# Tuning an antibody against a QdtA cupin protein

The target is a sugar 3,4-ketoisomerase QdtA cupin domain-containing protein from Nitrosomonadales: MDKQLIQRVKLLDLVCNEDDRGSLVVIEEQDNLPFIPKRIFFINVHSSSSVRAGHSSSSEELIVAVNGAVTIDLDNGEQQISLRLEEKNKALWLRPGVWLKLTEFTPGTILLVAASILFSETQYFKKPQRLSVD

The starting binder is an antibody Fv, numbered sequentially along each chain: VH: QVQLVQSGAEVKKPGESLKISCKGSGYISISDAIGWVRQKPGKGLEWVGIIHLRHLDARYSPSFQGLVTFSADKSSSTAYLQWSSLQASDTAIYYCARRRYVTGAYAMDVWGQGTTVTVSS VL: QSVLTQPPSASGTPGQRVTISCSGGSSKVDIRGVNWYQQLPATAPKLLIYNYNQRPSGVSDRFSGSKSGTSASLAISGLQSVDEADYFCAAFDSNTARTLFGGGTKLTVL

Computed backbone of the complex, before any changes:
């Protein structure tokens, strides 16, 4: 089920119902929505050569590859890992201050992102920050 | 235990096509990626590129872009490296290697034995 | 030349400690860890050290790795004749999403 990858970073399983008509993927408070979103956005990646982020922020984030795949470098200030986010029923949960960088996109990747803080209230940093306990 | 077994040595002439294989055993995961590495006689290791197995998306070193093609067959756990038109300068040993995610820092932790490709007129 | 720079050769006598350097920092690359491979004569490379200093299961603790600024080092303690091989550092450059290899170091055990 849910897996803590490093401190302040978890990979969550989303409910996915699939049949010959398509699939329904669910992000819901009681199951796998770990914070109340104030902001939801998506990123449509045209080129597989794109590189994005390279920062940490003051927001929690939940990231889902609703189409395609991406490789994510993660740094919580103590440990560094990489992860292939490539299934629409997986969500990456970052607590505040976790640094990430996005590389190795499939063409046409769509990332859905939920954030706990409005854009205007979000601080961005070049390096990992210790902004939450654990 | 995981092994990568590559197809046998090839002797070709310039202009000929070639497809070499890299078969996984010991249950290579669909979440893994297969990298390809060239080593010319007496030289070091050169990254050719990588193919991710779930979506079959490939990335190539600029030196190989347009010159080679990667593919894979999920049902047989086999990855392929293919040339449409070999050159004498393609003479080398070609390795496949597994790249895993999470804690590995993009490390290639399992290597095939290599396929020697000789291209001479 | 290679973005990752290694000395072309190194040598030592049995029982000695030998280090091999790997340098390649610049503003153009963003290195996500350094890995080390051993290539014995006429064999495929084998992963020796990953992420600067992590040793895979089955690799002797005579091999260790370290990071110093923009450089990485492989150390071999208690040198043995079986350590005679080529050693390559490698890294992923996250600015280009490419794997980089050093030029290799030929280690001779005297």
């Amino acid at each position: 089920m849910d897996k803590q990858l490093i401190q302040r970073v978890k990979l969550l399983d989303l409910v996915c119902n699939e049949d010959d008509r398509g699939s329904l993927v669910v992000i819901e408070e009681q199951d796998n929505l770990p914070f109340i979103p104030k902001r939801i956005f998506f990123i449509n990646v045209h080129s597989s050569s794109s590189v994005r982020a390279g920062h940490s922020s003051s927001s929690e984030e939940l990231i889902v590859a609703v189409n395609g795949a991406v490789t994510i470098d993660l740094d919580n200030g103590e440990q560094q890992i990489s992860l292939r986010l490539e299934e629409k029923n997986k969500a990456l949960w970052l607590r505040p201050g976790v640094w990430l960088k996005l590389t190795e996109f499939t063409p046409g990747t769509i990332l859905l992102v939920a954030a706990s803080i409005l854009f205007s209230e979000t601080q961005y940093f070049k390096k990992p920050q210790r902004l939450s306990v654990d | 235990q995981v092994q990568l077994v590559q197809s046998g040595a090839e002797v070709k002439k310039p202009g000929e096509s070639l497809k070499i294989s890299c078969k996984g055993s010991g249950y290579i995961s669909i979440s893994d990626a297969i990298g390809w590495v060239r080593q010319k006689p007496g030289k070091g290791l050169e990254w050719v590129g990588i193919i991710h197995l779930r979506h079959l998306d490939a990335r190539y070193s600029p030196s190989f872009q347009g010159l080679v093609t990667f593919s894979a067959d999920k049902s047989s756990s086999t990855a392929y490296l293919q040339w449409s038109s070999l050159q004498a300068s393609d003479t080398a040993i070609y390795y496949c290697a597994r790249r895993r995610y999470v804690t590995g820092a993009y490390a290639m932790d399992v290597w095939g034995q290599g396929t020697t490709v000789t291209v001479s007129s | 030349q290679s973005v990752l720079t290694q000395p072309p050769s190194a040598s030592g006598t049995p029982g000695q400690r030998v280090t091999i350097s790997c340098s390649g920092g610049s503003s153009k690359v963003d290195i996500r860890g350094v890995n080390w491979y051993q290539q014995l004569p006429a064999t495929a490379p084998k992963l020796l050290i990953y992420n600067y200093n992590q040793r895979p299961s089955g690799v002797s603790d005579r091999f260790s790795g370290s990071k110093s600024g923009t450089s990485a080092s492989l150390a071999i303690s208690g040198l043995q004749s079986v350590d005679e091989a080529d050693y390559f550092c490698a890294a992923f450059d996250s600015n280009t999403a490419r794997t980089l290899f050093g030029g290799g170091t030929k280690l001779t055990v005297l």

The site spans target strands carrying Asp73, Ser82, Arg84 and Trp99, and loops carrying Glu86, Glu87 and Glu104. All structures and outcomes are computed, not measured. Each trial is compared with the parent, the best design so far.

## Heavy-chain CDR-H2 and light-chain CDR-L3

Problem 1. Heavy-chain Arg54 forms salt bridges with target Glu86 and Glu87, and Asp57 with target Arg84. Heavy-chain Arg59 and light-chain Phe92 touch target Glu104. What follows from serine in place of Arg54, glutamate in place of Asp57, valine in place of Arg59 and isoleucine in place of Phe92?

Solution. Predicted binding is much weaker, and no reliable pose emerges. Lost charge pairing is a plausible cause, but the substitutions cannot be separated.

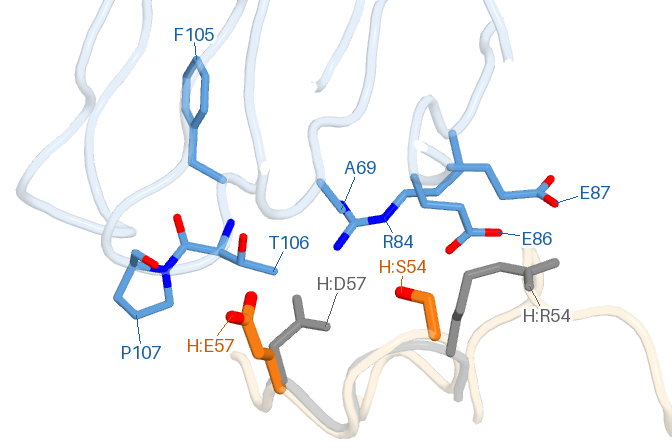
Heavy-chain Glu57 and Ser54 overlaid on the parent's pose near target Arg84, Glu86 and Glu87, with old side chains gray, new ones orange and target residues blue. Dashes in these pictures mark polar contacts in a single prediction; some don't hold up in repeat predictions, and the text doesn't count them.

Problem 2. Light-chain Phe92 rests against target Glu104. How does arginine in place of Phe92 fare?

Solution. The calculation disfavors it. Arg92 only grazes target Thr103, and light-chain Ser94 and Asn95 lose hydrogen bonds to target Lys101. In this setting, the charge apparently finds no partner to repay those losses.

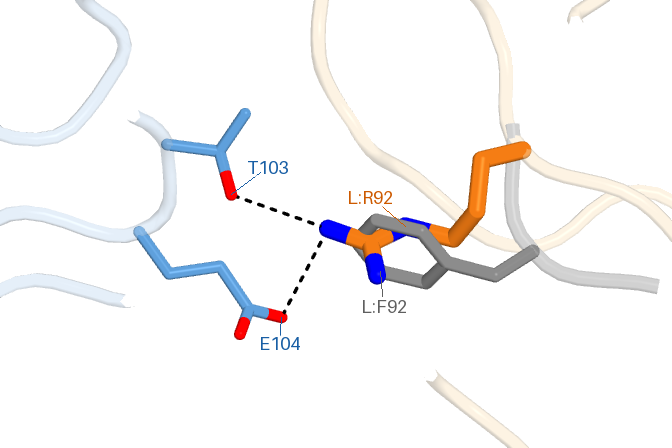
Arginine in place of light-chain Phe92, beside target Thr103 and Glu104.

## The strand face and its neighboring loops

Problem 3. Heavy-chain His55 touches target Gly68, Ala69, Glu86 and Thr106, Val102 bonds backbone to backbone with target Ser82, and Tyr106 contacts target Thr71, Asp73 and Ser82. Light-chain Gly33 has no steady contact. What about phenylalanine in place of both His55 and Gly33, glutamate in place of Val102 and histidine in place of Tyr106?

Solution. Predicted binding is improved, and this becomes the parent. Phe33 covers target Asp73, Gln80 and Trp99, while Phe55 lies on Gly68 and Ala69. Glu102 pairs with target Lys3, and His106 retains a hydrogen bond to Asp73. Filling the space at light-chain 33 may help, though credit belongs to the group.

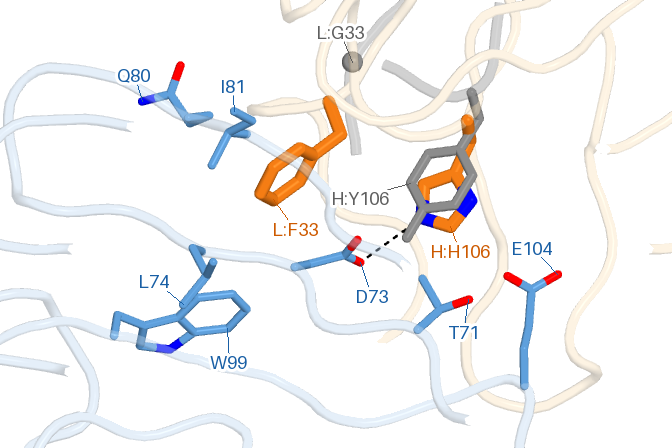
Heavy-chain His106 and light-chain Phe33, replacing tyrosine and glycine, near target Asp73, Gln80 and Trp99.

Problem 4. Heavy-chain Phe55 lies on target Gly68 and Ala69. Does tyrosine in place of Phe55 matter?

Solution. Predicted binding is essentially unchanged, so the parent stays. Tyr55 keeps both contacts and adds a hydrogen bond to the target's Glu86 backbone, which may merely replace a bond to water.

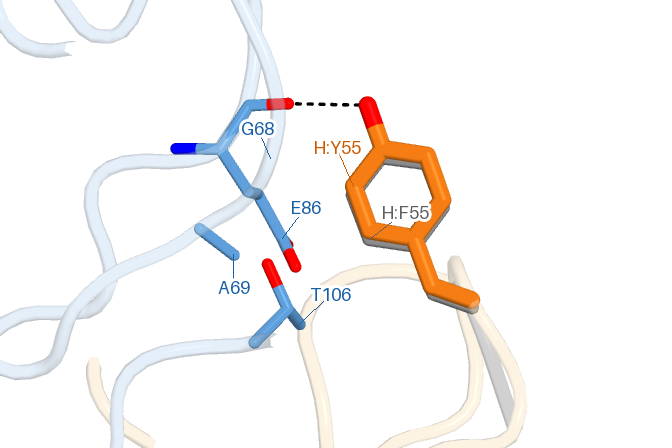
Tyrosine in place of heavy-chain Phe55, near target Gly68, Ala69 and Glu86.

Problem 5. Heavy-chain Gly104 brushes target Ser82. What does asparagine in place of Gly104 do?

Solution. The calculation shows no clear preference, and the parent stands. Asn104 also just brushes Ser82. The surrounding CDR-H3 gains backbone bonds to target Ser82 and Arg84, but heavy-chain Tyr101 loses packing on Leu83 and Arg84, perhaps an even trade.

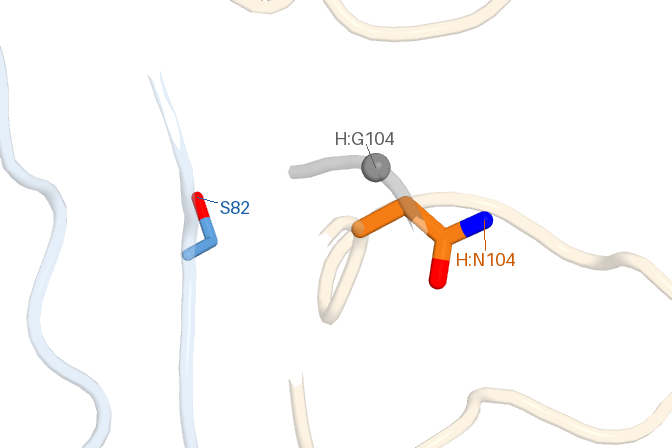
Asparagine in place of heavy-chain Gly104, beside target Ser82.

Problem 6. Heavy-chain Ser31 skims target Glu86, Arg54 pairs with Glu86 and Glu87, and Arg59 bonds to the target backbone beside Glu104. Light-chain Phe33 covers target Asp73, Gln80 and Trp99. What comes of threonine in place of Ser31, tyrosine in place of Arg54, aspartate in place of Arg59 and isoleucine in place of Phe33?

Solution. The set is strongly disfavored by the calculation, with no dependable pose. Removing two positive charges and adding a negative one probably suits these acidic loops poorly.

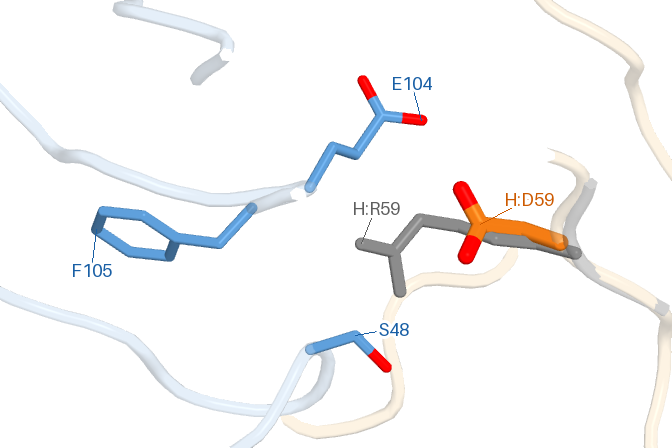
Aspartate in place of heavy-chain Arg59, overlaid on the parent's pose near target Ser48, Glu104 and Phe105.

Problem 7. Heavy-chain Ser31 and Arg54 face the target's Glu86 loop, and Ile50 grazes target Glu104. Light-chain Asn51 bonds to the target's Gln80 backbone. What happens with tyrosine in place of Ser31, lysine in place of Ile50, alanine in place of Arg54 and leucine in place of Asn51?

Solution. Predicted binding is greatly reduced. Lys50 pairs with Glu104, but Ala54 cannot form salt bridges, Leu51 touches Gln80 without a hydrogen bond, and Tyr31 finds no steady partner. The lost polar contacts likely outweigh the new one.

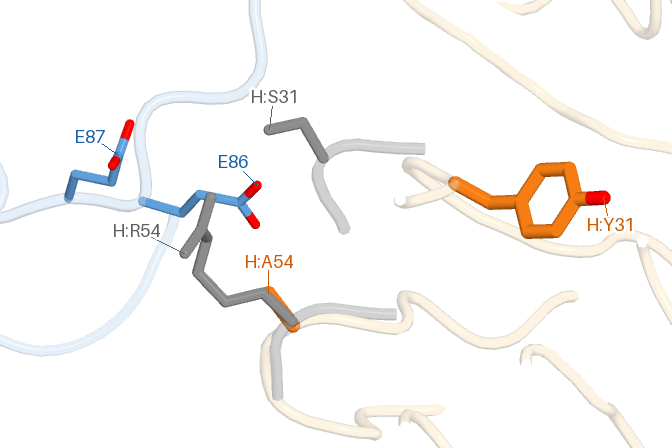
Alanine in place of heavy-chain Arg54 and tyrosine in place of Ser31, near target Glu86 and Glu87.

Problem 8. Heavy-chain Phe55 still covers target Gly68 and Ala69. How does leucine in place of Phe55 compare?

Solution. Predicted binding holds about level, and the parent is kept. Leu55 touches only Gly68, suggesting that this patch does not require a ring.

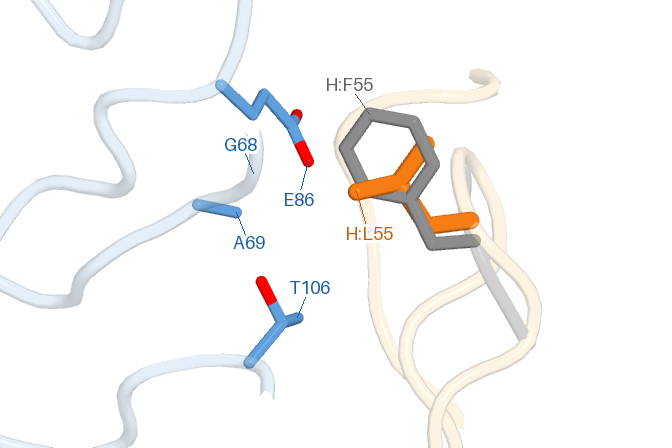
Leucine in place of heavy-chain Phe55, near target Gly68 and Ala69.

Problem 9. Heavy-chain Arg54 and Phe55 hold the target's Glu86 and Gly68 loops. Heavy-chain Tyr101 bonds to target Thr71 and Glu104 and lies along Leu83 and Arg84. What results from histidine in place of Arg54, serine in place of Phe55 and glutamine in place of Tyr101?

Solution. Predicted binding is weaker. His54 touches Glu86 without a salt bridge, while Ser55 and Gln101 make only glancing contacts. The combined loss of charge pairing and packing may explain the decline.

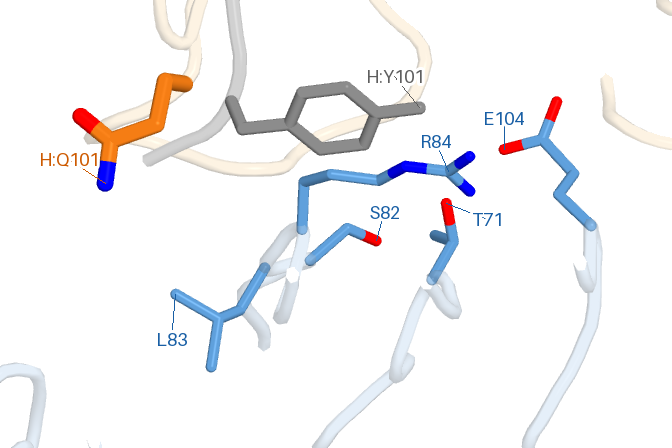
Glutamine in place of heavy-chain Tyr101, near target Thr71, Ser82, Leu83 and Arg84.

Problem 10. Light-chain Phe33 sits against target Asp73, Gln80 and Trp99. What is the effect of arginine in place of Phe33?

Solution. The calculation disfavors this substitution. Arg33 keeps Asp73 and Gln80 and bonds to target Ser82, but both it and light-chain Arg32 lose Trp99. A phenyl ring seems the better partner for that tryptophan.

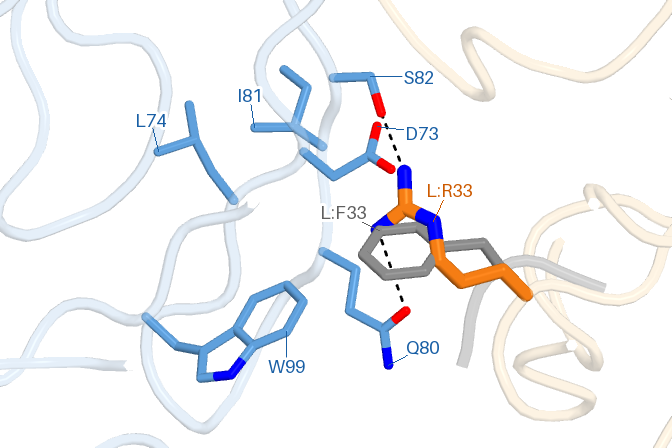
Arginine in place of light-chain Phe33, near target Asp73, Gln80, Ser82 and Trp99.

## Around target Arg84 and Glu104

Problem 11. Heavy-chain His52 touches target Arg84, Asp57 pairs with it, and Arg59 lies against target Ser48 and Glu104. What about tyrosine in place of His52, glutamate in place of Asp57 and glutamate in place of Arg59?

Solution. Predicted binding is far weaker, with no trustworthy pose. Glu59 could repel Glu104, and the larger residues could crowd Arg84, though neither effect is isolated.

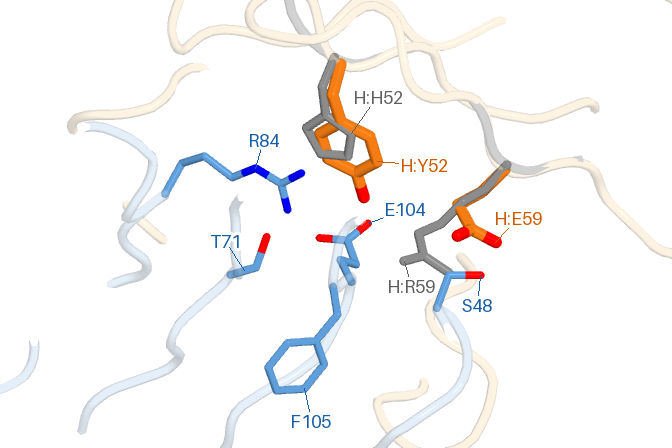
Glutamate in place of heavy-chain Arg59 and tyrosine in place of His52, overlaid on the parent's pose near target Arg84 and Glu104.

Problem 12. Light-chain Phe92 now touches target Thr103 and Glu104. How does arginine in place of Phe92 fare in this parent?

Solution. This time the calculation favors it, making a new parent. Arg92 forms a salt bridge with Glu104 and a hydrogen bond to Thr103, and heavy-chain His106 gains a bond to target Ser82. The substitutions from trial 3 presumably let the arginine reach partners it missed in trial 2.

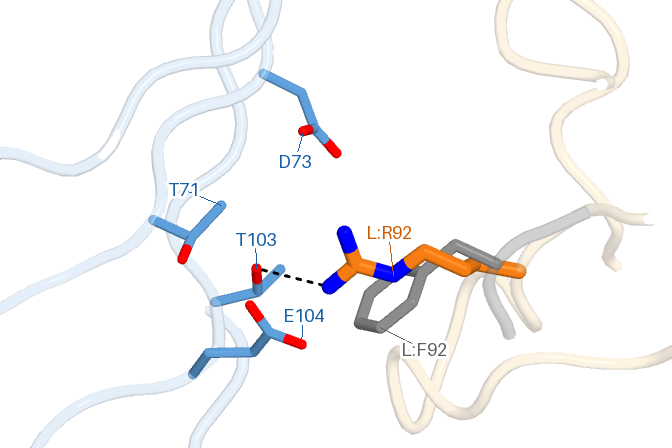
Arginine in place of light-chain Phe92, near target Asp73, Thr103 and Glu104.

Problem 13. Heavy-chain Arg59 bonds to the backbone of target Glu104 and Phe105, close to the like charge of target Arg84. Heavy-chain Ala105 skims target Ser82, and Ala107 has no steady contact. What follows from histidine in place of Arg59 and glycine in place of both alanines?

Solution. Predicted binding is stronger, and all three are carried forward. His59 rests on Glu104, and heavy-chain His52 gains hydrogen bonds to Arg84 and Glu104, though Arg54 loses its Glu87 salt bridge. Relieved repulsion may contribute, as may added flexibility from the glycines, which make no steady contact.

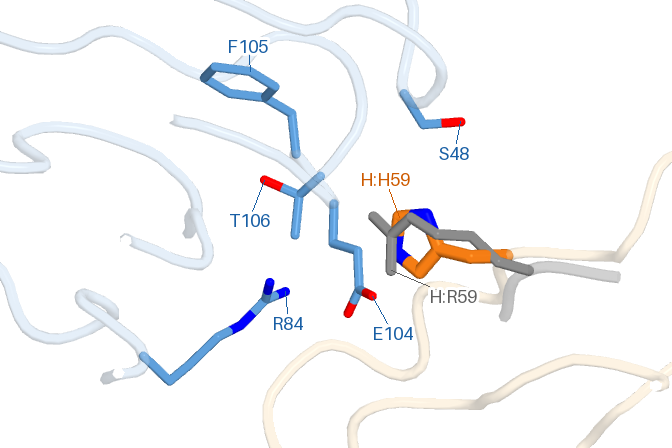
Histidine in place of heavy-chain Arg59, near target Arg84, Glu104 and Phe105.

Problem 14. Heavy-chain Ile50 grazes target Glu104, and Asp57 pairs with target Arg84. Light-chain Asp30 brushes target Trp99 and Lys101. What happens with arginine in place of Ile50, glutamine in place of Asp57 and tyrosine in place of Asp30?

Solution. Predicted binding drops sharply. Arg50 pairs with Glu104, Gln57 bonds to the target's Phe105 backbone, and Tyr30 has no steady contact. Arg84 loses both its salt bridge and its bond from heavy-chain His52, probably a costly exchange.

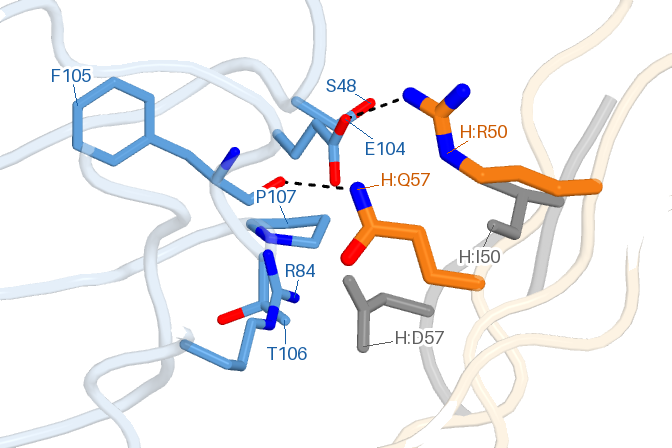
Glutamine in place of heavy-chain Asp57 and arginine in place of Ile50, near target Arg84, Glu104 and Phe105.

## CDR-L1, CDR-L3 and CDR-H3 along the strands

Problem 15. Light-chain Arg32 pairs with target Asp75 and touches Gln80 and Trp99. Does lysine in place of Arg32 make a difference?

Solution. Predicted binding is about the same, so the parent remains. Lys32 reproduces these contacts, suggesting that either long, positive side chain serves.

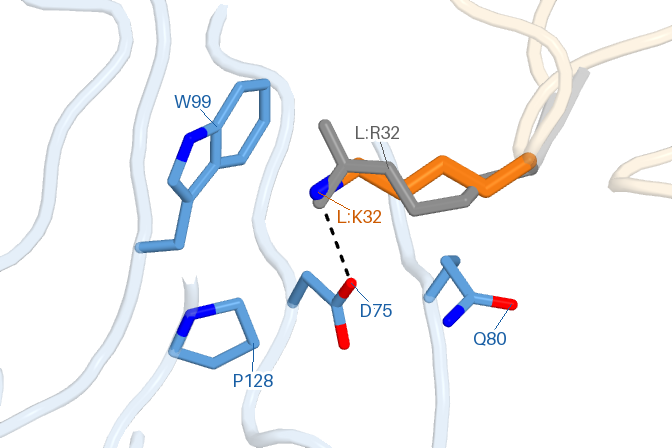
Lysine in place of light-chain Arg32, near target Asp75, Gln80 and Trp99.

Problem 16. Heavy-chain Tyr101 contacts target Thr71 and Ser82 through Arg84. Light-chain Arg92 pairs with target Asp73 and Glu104, and Ala97 touches target Thr103. What comes of asparagine in place of Tyr101, lysine in place of Arg92 and phenylalanine in place of Ala97?

Solution. The calculation is roughly indifferent, and the parent is retained. Asn101 bonds to the Arg84 backbone, Lys92 loses steady contact, and Phe97 spreads over target Asp73, Trp99, Lys101 and Thr103. The new packing may offset the losses.

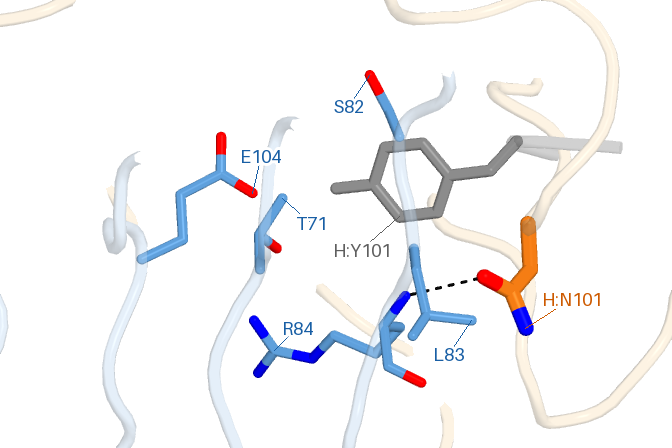
Asparagine in place of heavy-chain Tyr101, near target Thr71, Ser82, Leu83 and Arg84.

## The whole interface

The best design comes from trial 13 and includes the substitutions from trials 3 and 12. Its modelled interface is confident, and its predicted binding is far stronger than the starting antibody's.

Its sequence is: VH: QVQLVQSGAEVKKPGESLKISCKGSGYISISDAIGWVRQKPGKGLEWVGIIHLRFLDAHYSPSFQGLVTFSADKSSSTAYLQWSSLQASDTAIYYCARRRYETGGHGMDVWGQGTTVTVSS VL: QSVLTQPPSASGTPGQRVTISCSGGSSKVDIRFVNWYQQLPATAPKLLIYNYNQRPSGVSDRFSGSKSGTSASLAISGLQSVDEADYFCAARDSNTARTLFGGGTKLTVL

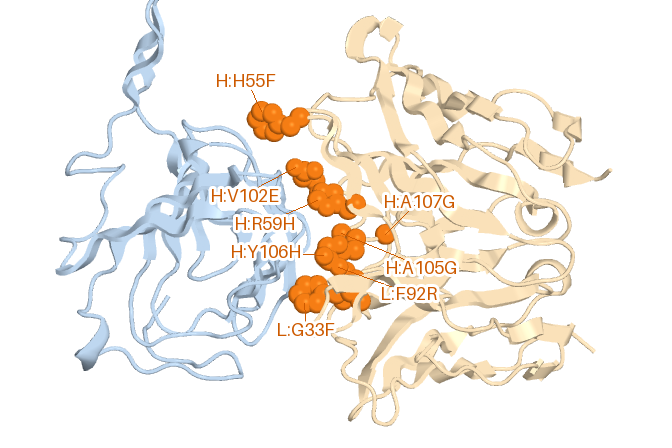
The final complex, with the target pale blue, the binder pale orange and side chains that differ from the start as orange spheres.

The predictions favor matching the target's charges: heavy-chain Arg54 at Glu86, Asp57 and His52 at Arg84, and heavy-chain Arg99 at Glu104. On the light chain, they favor arginine or lysine at 32 for Asp75, and Arg92 between Asp73 and Glu104, provided its surroundings let it reach them.

For packing, they favor light-chain Phe33 against Trp99 and accept phenylalanine, tyrosine or leucine at heavy-chain 55. Heavy-chain His59 lies on Glu104, His106 bonds to Asp73 and Ser82, and Tyr101 covers the Ser82 strand, although its loss can apparently be offset.

They argue against arginine at light-chain 33. They also disfavor every design that replaces heavy-chain Arg54 or Asp57, puts an acid at heavy-chain 59, or adds a positive charge at heavy-chain 50, though those substitutions appear only in combination with others.